# Shaping a minibinder against a Paracoccus thioesterase

The target is a thioesterase from Paracoccus: MTNRPVPRQRRDYAAFEVIQTRWNDNDQYGHVYNVAYLELFDSAMNNWMLPRGMLRPDGGEPLAVVVENGCAYFRQIAYPDPVTIGLRLAQMGSSSLVLELGLFRADEDEESAQARFVLVCVDGESRRPVPFPEHQRQVLSSLRVDTAE

The starting minibinder is: SNYSEQDLRIRRQILQMANNPMEEIISNAESGELRDVKQLEKFYKRFEEIFERQKKKVEENPDDKEAKKKFEEQKELLKKLKEVIEKIKKEQ

Folding the sequences together gives this model.
Amino acid sequence: MTNRPVPRQRRDYAAFEVIQTRWNDNDQYGHVYNVAYLELFDSAMNNWMLPRGMLRPDGGEPLAVVVENGCAYFRQIAYPDPVTIGLRLAQMGSSSLVLELGLFRADEDEESAQARFVLVCVDGESRRPVPFPEHQRQVLSSLRVDTAE
Amino acid sequence: SNYSEQDLRIRRQILQMANNPMEEIISNAESGELRDVKQLEKFYKRFEEIFERQKKKVEENPDDKEAKKKFEEQKELLKKLKEVIEKIKKEQ
């Protein structure tokens, strides 16, 4: 079974965002349901990217849009668990990138869930793929883990 | 590297993210809005698990006064939540 994901550790990620779970994230059995996981991961990406000048069209800058995602779930989480989400840059092309995210209960060393997001840099008006601006590439490169940086 | 500084900030945030919902739950239980003992005990158990993990980490870095302060607040909140749960159990 060559493509089954395995849990990663905190050390496998370059940056972390802390996200507050909410009562409504729990399903009727008292655990976070699948759609809520995607919302938690998306919040972490936004929380990391927005202060760094990414994801917002300013009329002249391209934006990154999610074109594919997937999740694997290893252990259940629930409100009121605090959640940390690790981010890493897995691949970086001219106009595309792959982010891998790990969701941890509090500061546990092994992730409870992981996600993979494929993003494409697009022109805000035409929505056609364009290269990432150099400053965005520099910011994103800080999410590399397996380099001598 | 700034990773140890990031780790300390994350620890303080984790403590706060455990304390904030605990305060809200205690408030709702005291007001009578949350009276389900089974659910309250579930919450207590999860807070206790986080408390025990954070205790070890705070002890490993005793010079982090902010984390120590938030941890002592967490200890008092756990005690208060347990007292509120026991009071509700006696009333039912």

All structures and binding effects here are model predictions, and experiments might show something different.

## Around the target's Trp23, Tyr79 and Pro80

What does Pro21Ala do in the binder's first helix? It is expected to enhance affinity, and the mutant becomes the incumbent, the design on which further substitutions build. Proline rests against the target's Tyr79 and Pro80, whereas alanine only grazes them and Gln20. Binder Lys57 also loses its salt bridge to target Asp107, so the benefit may come from alanine's better fit to a helix.

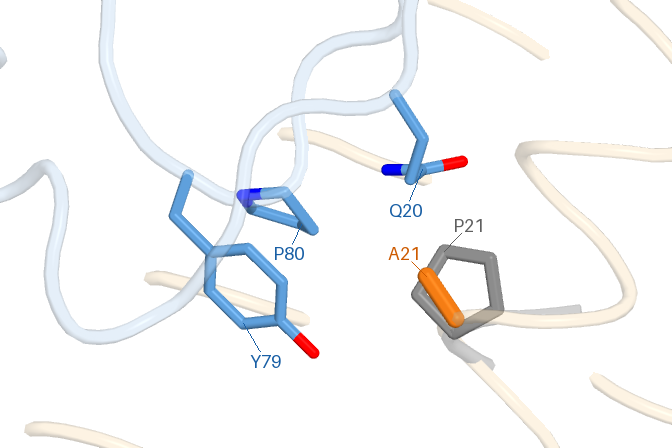
Pro21Ala is shown with the old side chain in gray, the new in orange, and target Gln20, Tyr79 and Pro80 in blue. Dashes in these pictures mark polar contacts in a single prediction; a bond that most other predictions lack is treated as absent in the text.

What about going smaller still, with Ala21Gly? This is a predicted loss, so alanine stays. Only a faint contact with target Tyr79 remains, and glycine's flexibility probably loosens the helix.

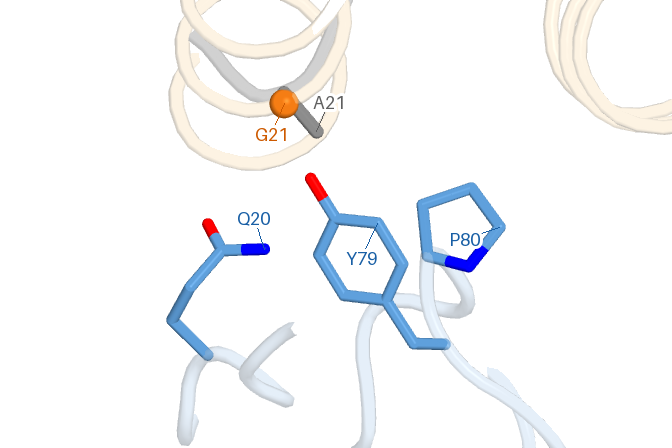
Ala21Gly sits beside target Gln20, Tyr79 and Pro80.

How does Phe43Arg fare in the second helix? It is far inferior to the incumbent by the score. Phenylalanine lies against target Trp23, Tyr79 and Pro80, and arginine reaches the aromatic residues but not the proline. A charged group likely suits this cluster of rings poorly.

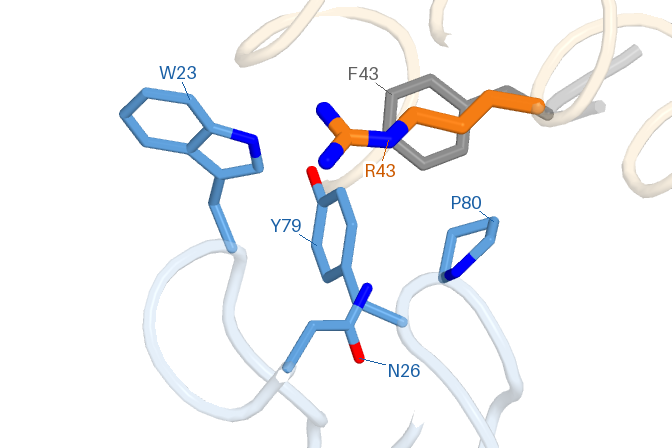
Phe43Arg appears with target Trp23, Asn26, Tyr79 and Pro80.

And a small polar residue there, Phe43Ser? It is expected to reduce affinity, so phenylalanine stays. Serine keeps target Pro80 but loses Trp23 and Tyr79. New contacts elsewhere, including a hydrogen bond from binder Lys42 to the backbone of target Tyr29, apparently cannot replace the ring.

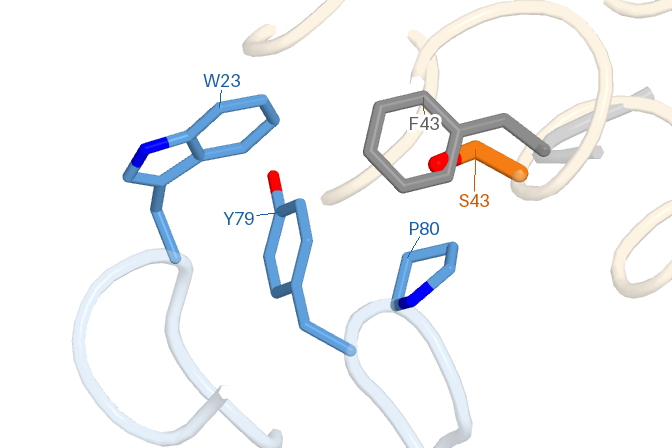
Phe43Ser faces target Trp23, Tyr79 and Pro80.

Does trimming a methyl group in the first helix, with Ile25Val, matter? The mutant is about level by the score and is not adopted. Valine still meets target Tyr79, suggesting that either branched side chain can serve.

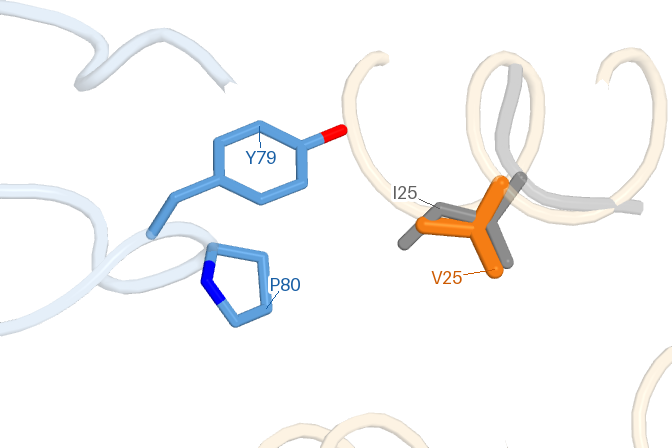
Ile25Val lies next to target Tyr79 and Pro80.

## The target's strands and the Asp107 loop

What happens when Ile10Glu puts a charge on the first helix? The mutant is less likely to bind, by the model, and is set aside. Glutamate forms a salt bridge with target Arg10 and touches Thr84, but gives up isoleucine's packing against Phe16 and Val18. The ion pair may not repay the cost of placing a charge by this nonpolar surface.

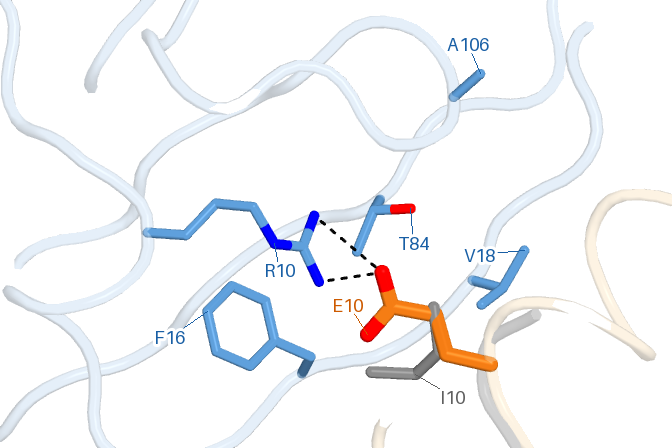
Ile10Glu is drawn among target Arg10, Phe16, Val18 and Thr84.

What comes of Gln6Arg/Phe43His, a substitution in each helix? The result is a large predicted loss. In the incumbent, Gln6 hydrogen-bonds to the backbone of target Phe16 and Phe43 fills the ring cluster. The model cannot place the mutant reliably, so there are no new contacts to compare, and neither substitution can be blamed alone.

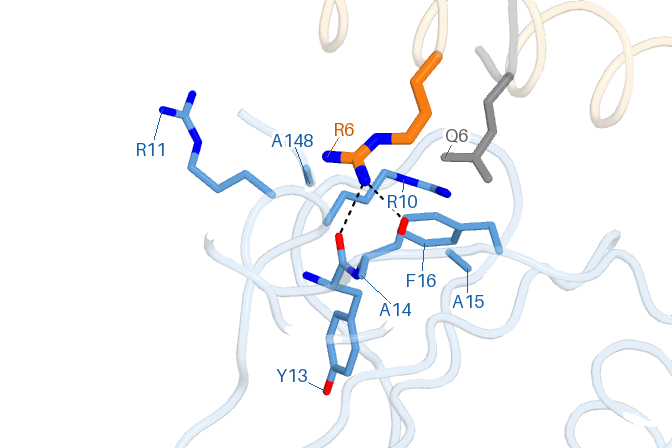
Gln6Arg is shown near target Arg10, Ala14, Ala15 and Phe16.

How does removing a charge from the second helix, with Arg53Met, turn out? It is superior by the score and becomes the incumbent. Arginine's salt bridge and backbone hydrogen bond to target Asp107 disappear, while methionine keeps the contact with Glu108 and binder Lys57 settles against Asp107. Perhaps those polar bonds are worth little where water competes for them.

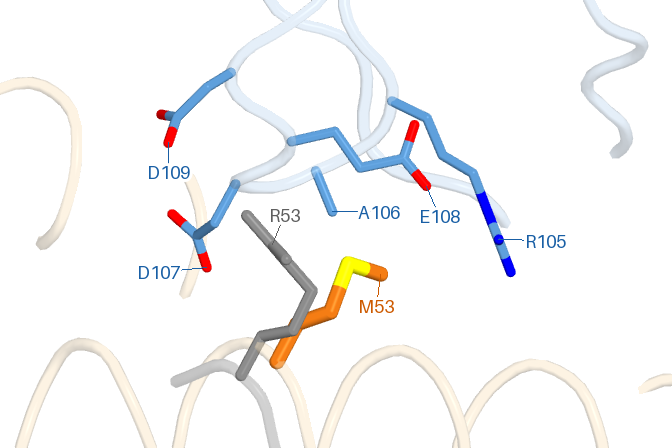
Arg53Met lies along target Arg105, Ala106, Asp107 and Glu108.

What follows from Ile14Trp in the first helix? This mutant is far less likely to bind, by the model. Isoleucine nestles among target Pro82, Thr84, Ala106 and Asp107, and with tryptophan no trustworthy arrangement of the complex emerges. The large ring system plausibly does not fit.

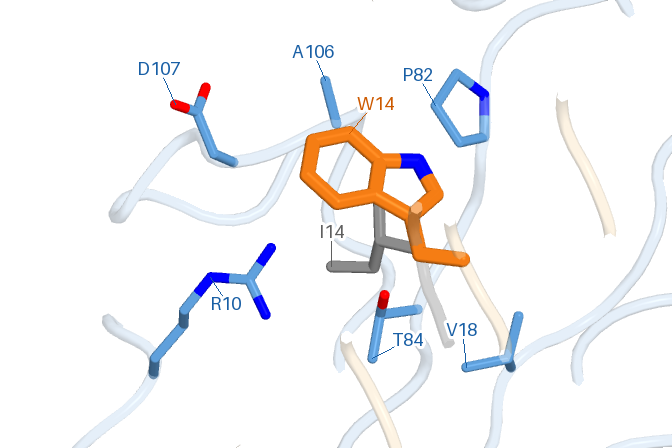
Ile14Trp appears among target Val18, Pro82, Thr84, Ala106 and Asp107.

One turn along the helix, what does Met17Val bring? It brings a predicted gain and is carried forward. Methionine touches target Val18, Ile19 and Gln20; valine trades Ile19 for Pro82. Binder Ile14 now reaches target Val18, and binder Gln6 bonds to the backbone of target Phe16, so the compact side chain may help the helix seat itself.

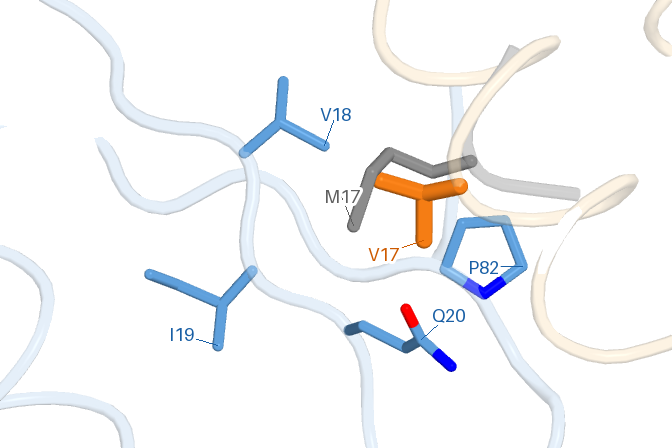
Met17Val faces target Val18, Ile19, Gln20 and Pro82.

## Across both helices and the binder's loop

How does Ile14Tyr/Leu34Ile compare with the incumbent? It is inferior by the score. Tyrosine retains target Val18, Pro82 and Ala106 but loses Thr84 and Asp107. In the binder's loop, isoleucine lacks leucine's steady contact with target Trp23, and elsewhere binder Glu49 loses its salt bridge to target Arg105. Either substitution could be responsible, and neither is kept.

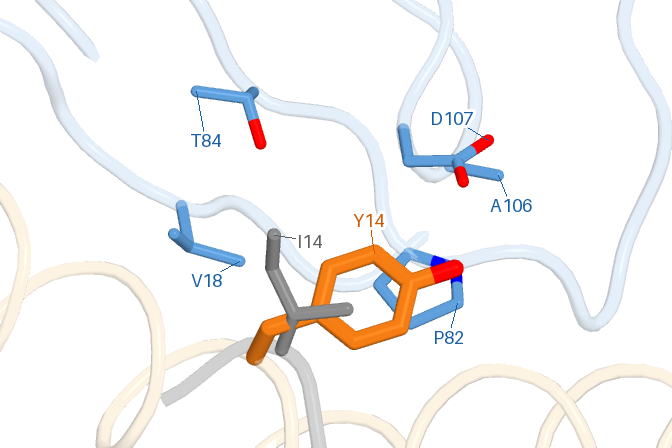
Ile14Tyr is drawn with target Val18, Pro82, Thr84, Ala106 and Asp107.

What if bulk shifts along the first helix, with Val17Ser/Ala21Ile? The pair is expected to reduce affinity and is dropped. Serine merely brushes target Val18, Gln20 and Pro82, where valine sits snugly, while isoleucine makes fuller contact than alanine with Gln20, Tyr79 and Pro80. Binder Ile10 and Ile14 both lose target Val18, hinting that the helix sits less well, though the substitutions' effects cannot be separated.

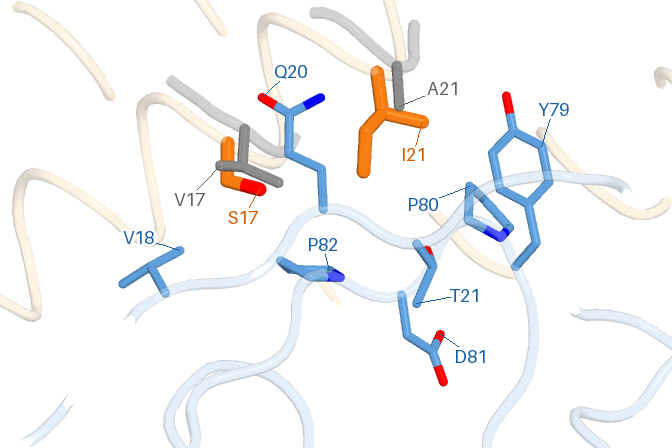
Val17Ser/Ala21Ile is shown with target Val18, Gln20, Tyr79, Pro80 and Pro82.

What is the effect of Arg9Trp/Arg46Asp? It is a large predicted loss. Position 9, in the first helix, has no lasting target contact before or after. In the second helix, Arg46 leans on target Ala78 and Pro80 and pairs with Asp81, despite the positive charge of nearby Arg105. Aspartate loses those contacts and sets a negative charge beside Asp81. That reversal is the likelier cause, although it is not tested alone.

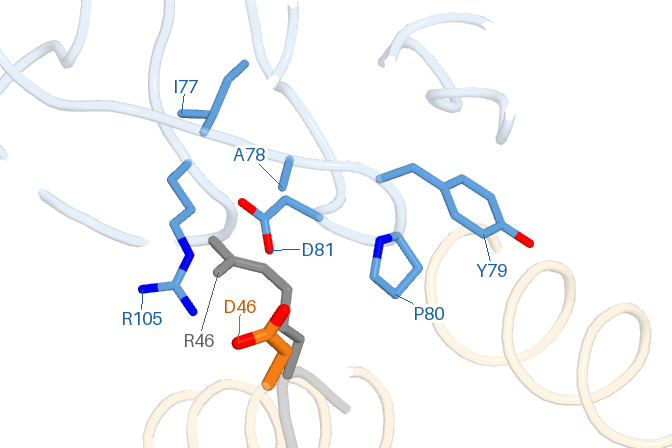
Arg46Asp appears near target Ala78, Pro80, Asp81 and Arg105.

Where does Ile25Val/Glu49Asn land? Predicted affinity is about unchanged, and the incumbent stays. Valine keeps target Tyr79 but not Pro80, while asparagine in the second helix replaces the salt bridge to target Arg105 with a hydrogen bond. A neutral polar partner may be enough there.

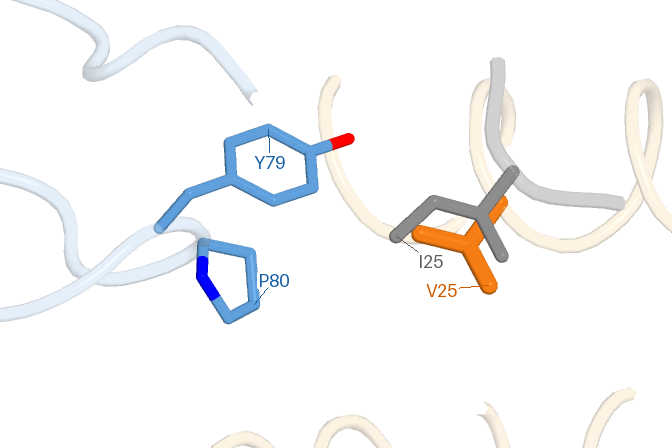
Ile25Val is drawn beside target Tyr79 and Pro80.

What results from smaller nonpolar residues in both helices, Ile10Val/Phe47Leu? The mutant is more likely to bind, by the model, and becomes the incumbent. Valine only skims target Phe16 and Val18, where isoleucine packs, and leucine preserves phenylalanine's contact with Pro80. Elsewhere, binder Arg9 hydrogen-bonds to the backbone of target Phe16, binder Glu24 bonds to target Gln20, and binder Ile50 meets target Arg105. The helices may settle more favorably, but neither substitution can claim the credit alone.

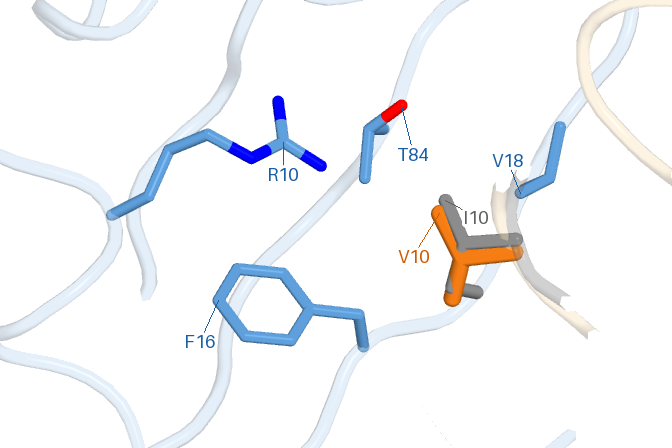
Ile10Val sits near target Arg10, Phe16, Val18 and Thr84.

## The whole interface

The best design overall carries Ile10Val/Met17Val/Pro21Ala/Phe47Leu/Arg53Met. It is far superior to the start by the score, and its interface is modelled with confidence.

Its sequence is: SNYSEQDLRVRRQILQVANNAMEEIISNAESGELRDVKQLEKFYKRLEEIFEMQKKKVEENPDDKEAKKKFEEQKELLKKLKEVIEKIKKEQ

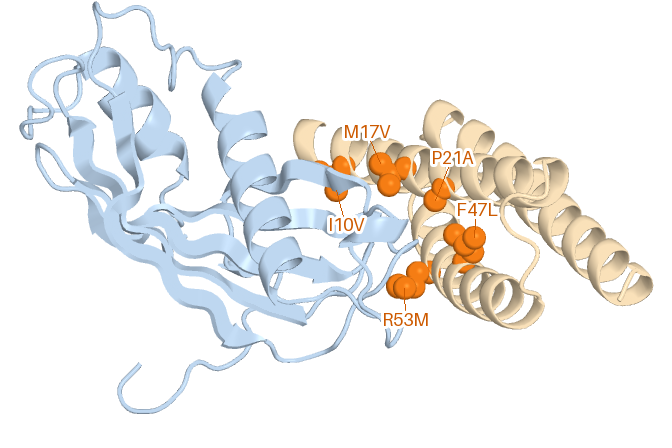
The final complex shows the target in pale blue and the binder in pale orange, with side chains that differ from the start as orange spheres.

What does this target want from a binder? Along the first helix, the predictions favor compact nonpolar side chains: Ile14 and Val17 against target Val18 and Pro82, valine or isoleucine at 10 and 25, and alanine at 21. They favor phenylalanine at binder position 43, spanning target Trp23, Tyr79 and Pro80, with binder Leu34 and Leu47 packing alongside. Methionine is preferred to arginine at binder position 53, beside target Glu108. Among polar contacts, they support keeping binder Arg46 opposite target Asp81, while either glutamate or asparagine at 49 appears to suit target Arg105.

The predictions argue against glycine or proline at binder position 21, glutamate at 10, large aromatic residues at 14, and polar or charged replacements at 43. Less certainly, since each comes paired with another substitution, they also discourage aspartate at 46, serine at 17 and isoleucine at 21.